The surface this binder covers is mostly β-strand, with loops and part of a helix along its border. It belongs to a DUF4286 family protein from Flavobacteriales. A surface like this offers both side chains to pack against and backbone to hydrogen-bond with.

Target sequence: MAILSITFHTEEHKINDWNSFLEEELLEIIKNFSRKYIISEVESEMLSEGKNTNVLLFFDNQSDRIYFLENELPHISNKIFDKFSESVLIFNTFLNKIESNI

The starting design, an 89-residue minibinder: QDVDFRTETLSLKELARLLERLNELRKRAEESGSPKARLLDRFYSALRAEYEIAREVSSGDDTIVVVSGESRVRAFERLLRFIERFAEQ

In silico complex, binder last:
């Protein structure tokens, strides 16, 4: 099982707009991928300002994960940039599951 | 589609070391009053979130940090080059 972790950092003044975008647009986009996912608000005592939102996407194999990164994520990134410009930054990491009870 | 992808394979230990060095850069930028201090702070917080999540869900030996090279986020590209230079040393 291959995992893509995506973290969105949103500047403080755009958090309300980001929350609306997440609920109204991004969630529907993620649901349409027909993949298991987890969306979380990241709690951090070390954040100076802003908010981190994390999305975990689960793939059957590494090739499907690479395909998503190269062909689907850029479309999502462009939509976010069109609305938020640099107020939302996107980071991602490939993870490989070792053990899970969920 | 003109996005440059850079693929790096890092262990959790290597990611932790790179986060430590990124934190040093962030602190130095803040102390010098650099205009990049805020962007480095945002990068640090997001990459630290990725690290904490990786600790919860991954083996930790083969973590690939794949960063979408958006031309709109130039400090992100400089961060990747910084990480690459440290990986060489």
């Amino acid at each position: 099982m291959a995992i893509l972790s995506i973290t969105f950092h949103t500047e403080e003044h755009k958090i309300n707009d980001w929350n609306s975008f997440l609920e109204e647009e991004l969630l529907e986009i993620i649901k349409n991928f027909s993949r298991k996912y987890i969306i979380s608000e990241v709690e951090s005592e070390m954040l100076s300002e802003g908010k981190n939102t994390n999305v975990l996407l689960f793939f059957d194999n590494q090739s499907d994960r690479i395909y998503f990164l190269e062909n689907e994520l850029p479309h999502i990134s462009n939509k976010i940039f069109d609305k938020f410009s640099e107020s939302v930054l996107i980071f991602n990491t490939f993870l490989n599951k070792i053990e899970s009870n969920i | 589609q003109d996005v440059d992808f850079r693929t790096e394979t890092l262990s959790l230990k290597e990611l932790a070391r790179l986060l430590e060095r990124l934190n040093e850069l962030r602190k130095r930028a803040e102390e010098s009053g650099s205009p990049k201090a805020r962007l480095l702070d945002r990068f640090y917080s997001a990459l630290r979130a990725e690290y904490e999540i990786a600790r919860e869900v991954s083996s930790g030996d083969d973590t690939i940090v794949v960063v979408s090279g958006e031309s709109r986020v130039r400090a992100f590209e400089r961060l990747l080059r910084f990480i690459e230079r440290f990986a060489e040393q």

Every structure and outcome here is a computed prediction, and none is a binding measurement. Each step makes substitutions in the parent, the best design so far, and is compared with it. The starting design has no reliably modelled position on the target.

What do A46R in helix 2, V66L in strand 2 and F76H in helix 3 do together? Predicted binding is weaker, so the parent stays. The substitutions add a charge, enlarge an aliphatic side chain and make a ring more polar, but neither design docks convincingly, so contacts cannot explain the result.

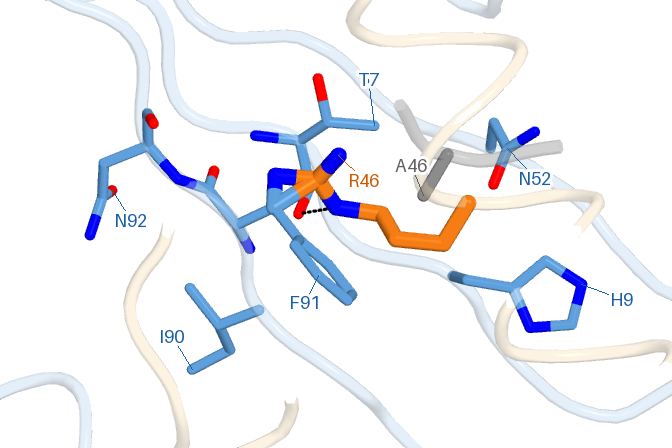
A46R near target Thr7, His9 and Phe91, with the old side chain in gray, the new one in orange and target residues in blue. In every panel, a dashed line is a polar contact in that particular model; the description keeps to bonds found in a majority of the models.

How about F5K in strand 1, E50Y in helix 2 and I64T in strand 2? The modelled interaction gets weaker. Two hydrophobic side chains turn polar and an acid becomes aromatic, with the binder's placement still uncertain.

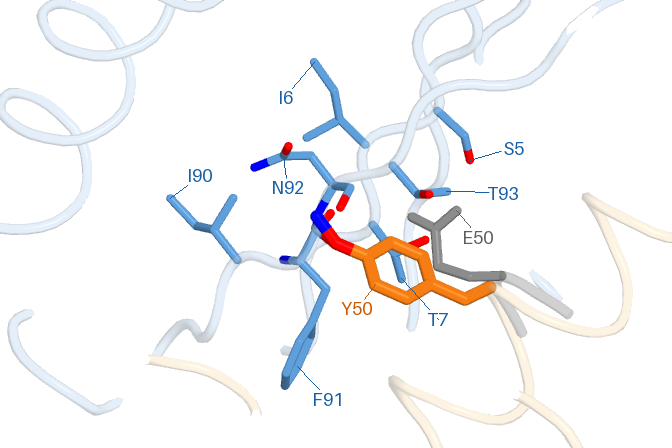
E50Y with target Ser5, Thr7 and Thr93.

What if helix 2 takes R38Q and V57R while strand 2 takes V66I? Predicted binding weakens. In effect a positive charge moves along the helix, and again no dependable interface appears.

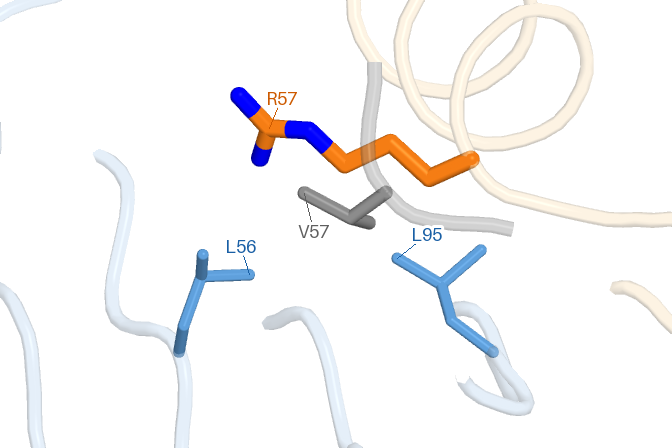
V57R beside target Leu56 and Leu95.

And E50R, combined with R72Y in a loop and F76L in helix 3? This gives weaker predicted binding. The step reverses a charge and both adds and removes an aromatic ring, but without a trustworthy pose these effects cannot be separated.

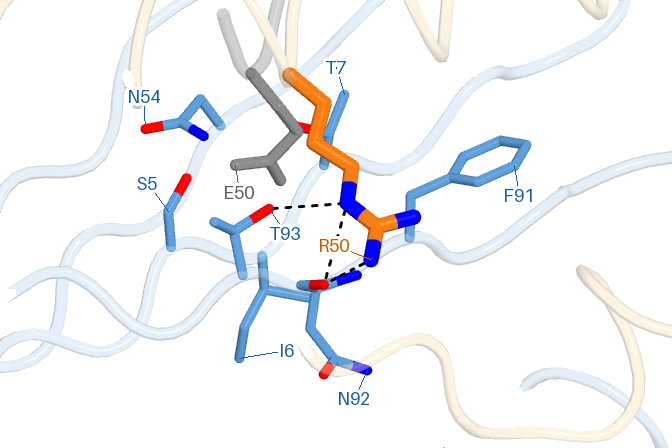
E50R among target Ser5, Thr7, Asn54 and Thr93.

What does A54L do alone in helix 2? The modelled interaction weakens. Leucine needs more room than alanine, though the models cannot tell us whether crowding is the cause.

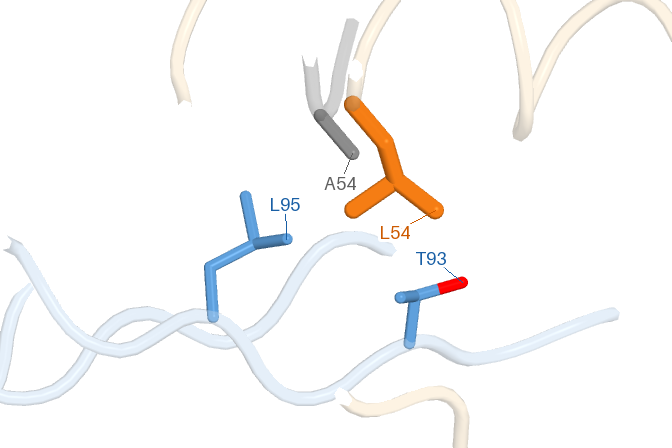
A54L near target Thr93 and Leu95.

Suppose helix 2 receives F43V, L47F and E50D? Predicted binding is weaker. A ring shifts one turn along the helix and the acid shortens, leaving the docking unresolved.

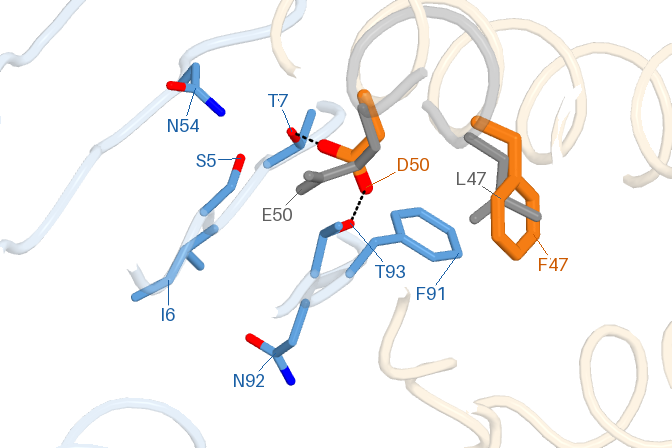
E50D and L47F with target Ser5, Thr7, Phe91 and Thr93.

What follows from I53S, in the same helix? The modelled interaction gets weaker, and the starting design remains the parent. Serine removes hydrophobic surface, but there are no reliable contacts to compare.

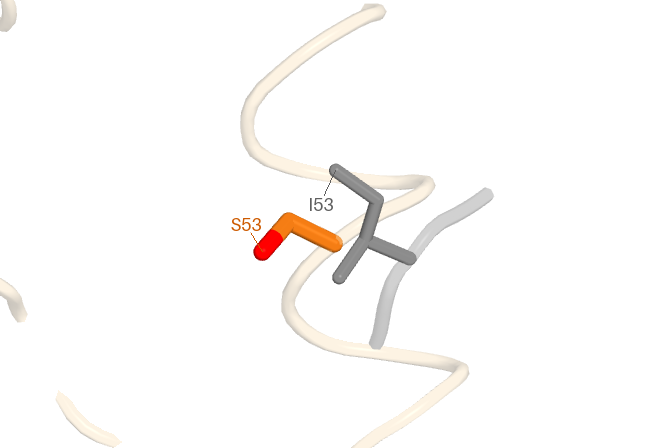
I53S, with the old binder laid onto the new pose and no target residue close enough to draw.

What about Q1S at the N-terminus, F5Y in strand 1 and A49T in helix 2? Predicted binding is far stronger, and this design becomes the parent. The binder now has a well-defined position. Its Tyr5 lies against Leu73 and Pro74 of the target helix, its Thr49 rests on target Thr7 and Val42, and its Ser1 just grazes target Asn78. Threonine's methyl and hydroxyl plausibly suit that partly polar patch, but the credit belongs to the three substitutions together.

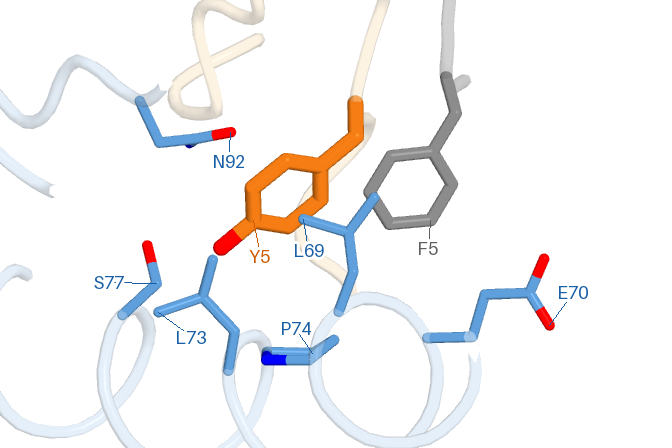
F5Y beside target Leu73, Pro74 and Ser77.

How does this parent respond to F43M in helix 2? The modelled interaction gets much weaker. Methionine still touches target Phe91, as phenylalanine does, but the binder shifts. Its Ser45 gains a hydrogen bond to target Asn52, while its Tyr5 loses target Leu73. A rigid ring probably seats the helix better than a flexible chain.

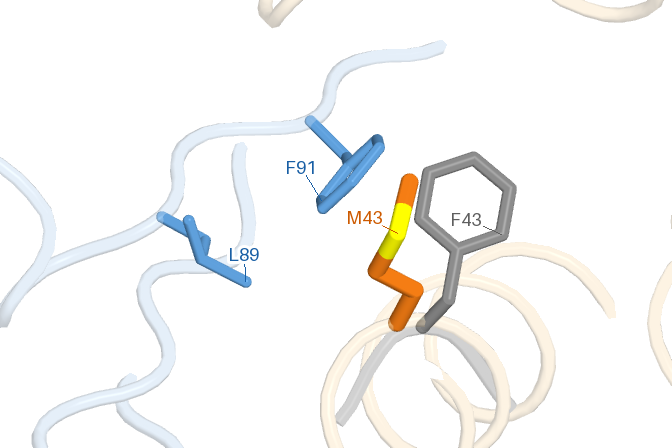
F43M with target Leu89 and Phe91.

What happens with R38Y and R42Y in helix 2, plus V65T in strand 2? Predicted binding is far weaker, and the docking becomes uncertain. In the parent, Arg38 forms salt bridges with target Glu11 and Glu49. Binder Arg42 also pairs with Glu11, packs against target His9 and Leu89, and hydrogen-bonds to the His9 side chain and the backbone of His9, Glu86 and Ser87. Tyrosine lacks the charge and the multiple donors for this job. That is a likely cause, although binder Val65, which rests on target Phe94, changes too.

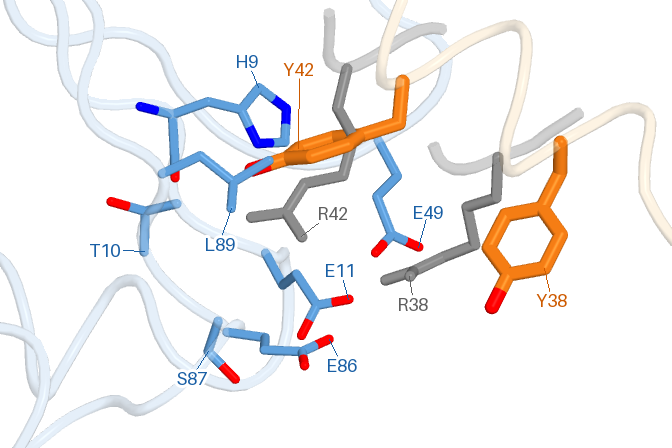
R42Y and R38Y, laid onto the earlier design's pose, near target His9, Glu11, Glu49 and Glu86.

What of R42K, F43L and A54G, all in helix 2? The modelled interaction is much weaker, with no dependable pose. Lysine keeps the charge but lacks arginine's broad hydrogen-bonding group. Leucine removes the ring that meets target Phe91, and glycine may loosen the helix where alanine brushes target Leu95. Any of these could contribute.

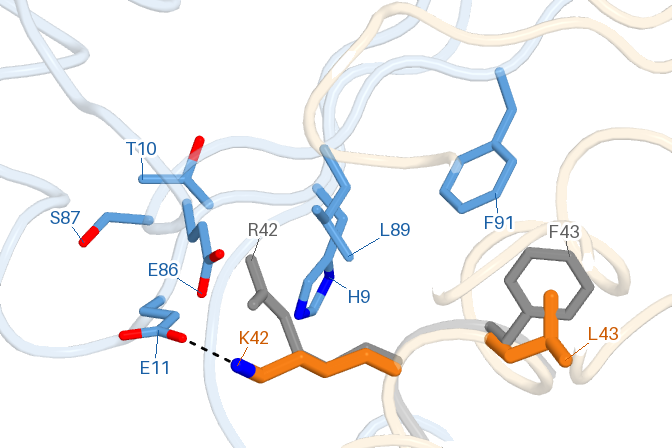
R42K and F43L with target His9, Glu11, Leu89 and Phe91.

What comes of V66Q and G69L in strand 2, with R74P in helix 3? Predicted binding is stronger, and all three are carried forward. Where valine only skims target Asn92 and Thr93, Gln66 packs against target Phe94 and pairs with it backbone to backbone. Binder Leu69 reaches target Phe91, whereas glycine merely grazes Ile90. Binder Pro74 rests on target Glu86, replacing an arginine with no steady partner. Elsewhere, binder Val65 and Val67 pick up target Leu95 and Thr93, and binder Ser45 bonds to target Asn52. Together, the substitutions seem to fit strand 2 more closely along the target strand.

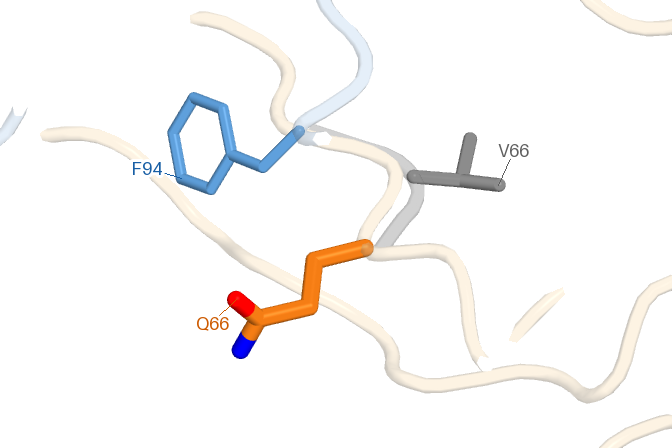
V66Q beside target Phe94, with the old binder laid onto the new pose.

Where do A46R and T49I in helix 2, with V73K in a loop, take us? To far weaker predicted binding and an unreliable pose. In the parent, Ala46 sits against target Phe91, Thr49 against Thr7 and Val42, and Val73 against Glu86. All three replacements are larger, so crowding is plausible, but none is tested alone.

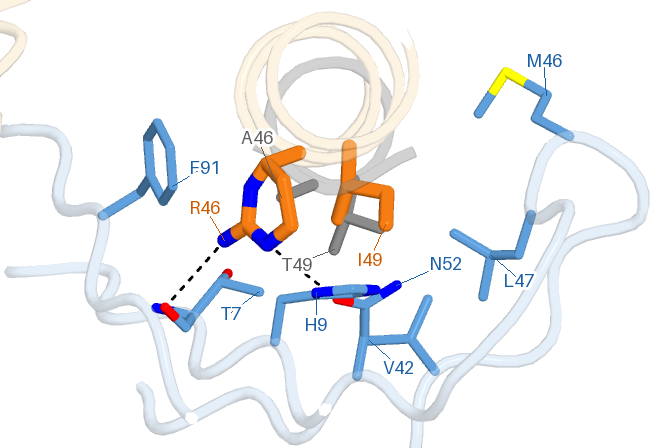
A46R and T49I with target Thr7, Val42, Asn52 and Phe91.

What does E70D, one methylene shorter, do in strand 2? The modelled interaction gets stronger, making this the parent. Glutamate hydrogen-bonds to target Ser77, while aspartate has no lasting target contact, and binder Tyr5 now bonds to Ser77 instead. Binder Val67 and Arg72 lose their packing on target Thr93 and Phe81. The shorter acid may free the serine for a better-placed partner, so giving up a contact need not be a cost.

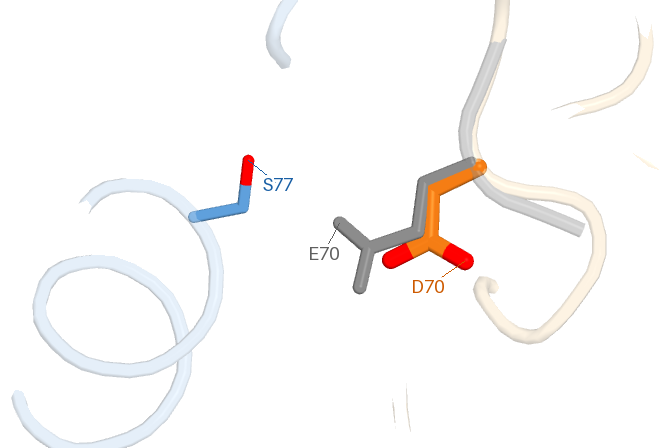
E70D near target Ser77.

And V57I, one carbon larger, in helix 2? Predicted binding is much weaker. Isoleucine keeps valine's contact with target Leu95 and adds Leu56, while binder Phe43, Glu50 and Arg72 gain packing of their own. However, binder Ile53 loses target Leu56, Val65 loses Leu95, and Tyr5 loses its bond to Ser77. The extra bulk seems to displace neighbours that already fit well.

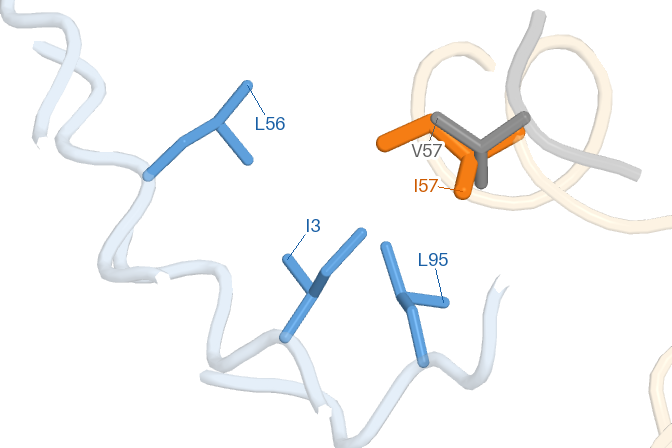
V57I among target Ile3, Leu56 and Leu95.

How do F43M and E52R in helix 2 fare alongside S58L in a loop? The modelled interaction gets far weaker. Methionine again touches target Phe91, and position 52 has no steady target partner before or after. Binder Leu58 newly reaches target Leu95 and binder Arg72 regains Phe81, but binder Ser68 stops packing on target Phe94. F43M is a reasonable suspect, given its earlier effect alone.

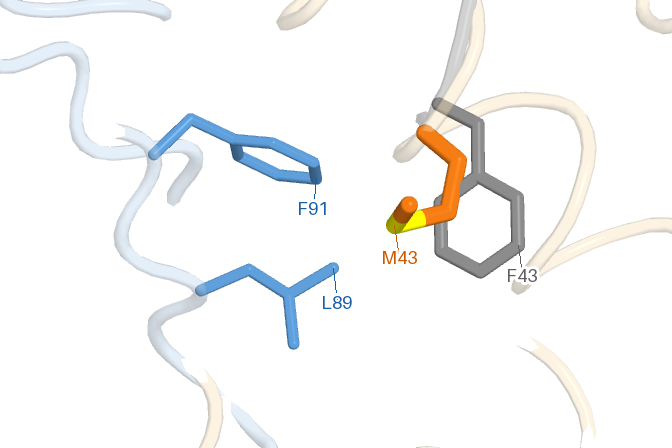
F43M next to target Leu89 and Phe91.

What is the effect of I53V in helix 2? Predicted binding is about the same, and the parent is kept. Isoleucine contacts target Asn54 and Leu56. Valine retains only Leu56, while binder Val57 picks up target Ile3, perhaps in compensation.

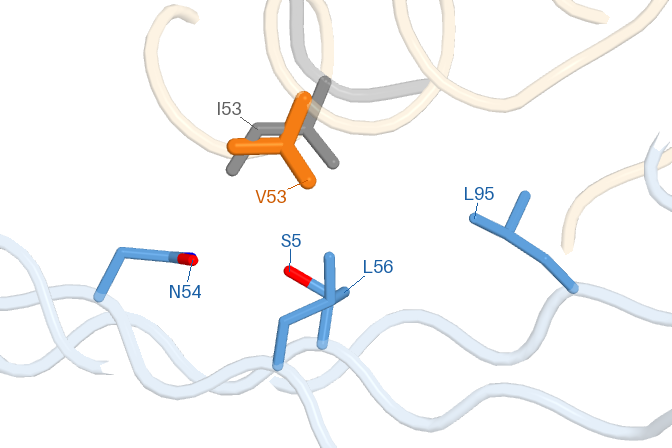
I53V with target Asn54, Leu56 and Leu95.

What if I53V and V57I are combined with L18I in helix 1? Predicted binding is far weaker. Position 18 makes no steady target contact either way, while binder Val53 and Ile57 still touch target Leu56 and Leu95, respectively. Binder Asp41 gains a hydrogen bond to target Ser48, and binder Ser68 loses its packing on Phe94. The single substitutions point toward V57I, which a smaller neighbour does not appear to rescue.

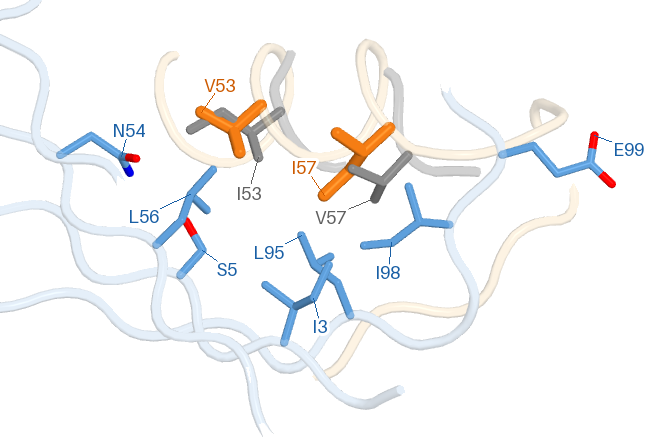
V57I and I53V among target Ile3, Asn54, Leu56 and Leu95.

How about L39E and L47Y in helix 2, with V65S in strand 2? The modelled interaction gets much weaker, so the parent stands. Position 39 still only brushes target Leu89, and position 47 still meets Phe91. Binder Ser65 gives up valine's packing on target Thr93 and Leu95 and forms a backbone bond to Phe94. The binder shifts, and although its Thr49 gains a bond to target Asn52, its Gln66 and Ser68 lose their backbone pairing with Phe94 and Asn92. Disturbed strand pairing probably contributes, whichever substitution causes it.

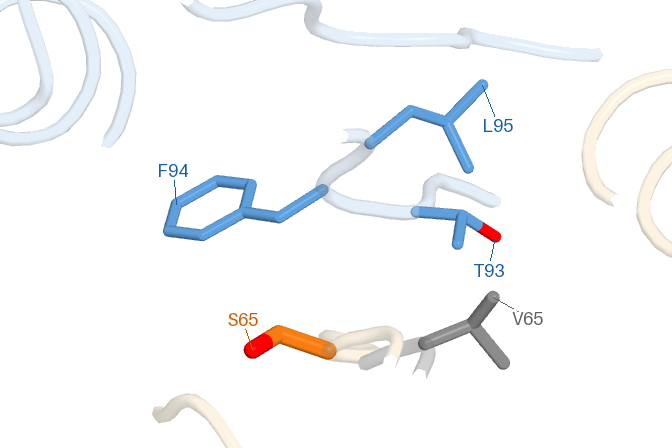
V65S beside target Thr93, Phe94 and Leu95.

The best design overall carries Q1S, F5Y, A49T, V66Q, G69L, E70D and R74P. Its interface is confidently modelled, and its predicted binding is far stronger than that of the starting design.

Final sequence: SDVDYRTETLSLKELARLLERLNELRKRAEESGSPKARLLDRFYSALRTEYEIAREVSSGDDTIVQVSLDSRVPAFERLLRFIERFAEQ

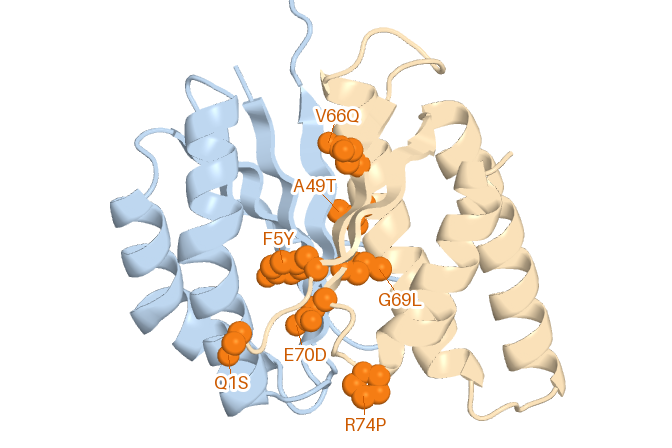
The final complex, with the target in pale blue, the binder in pale orange and side chains that differ from the start as orange spheres.

So what does this target want? The predictions favor a helix laid across its strands and a binder strand paired alongside, with Gln66 and Ser68 bonded to the backbone of target Phe94 and Asn92. Target Phe91 calls for hydrophobic partners, supplied by binder Phe43, Ala46, Leu47, Leu69 and Phe76, with the ring at 43 preferred to methionine. Binder Val65 and Val57 cover target Leu95, and either isoleucine or valine at 53 serves for target Leu56.

For the polar parts, the models favor binder Arg38 and Arg42 facing target Glu11, and binder Glu50 bonding to target Ser5, Thr7 and Thr93. They also favor a compact threonine at 49, and tyrosine at 5 against the target helix, with a short aspartate at 70 leaving target Ser77 available to it.

The predictions argue most directly against methionine at 43 and isoleucine at 57. Less certainly, because these changes come in groups, they argue against replacing Arg42, enlarging positions 46 and 49, or making position 65 polar.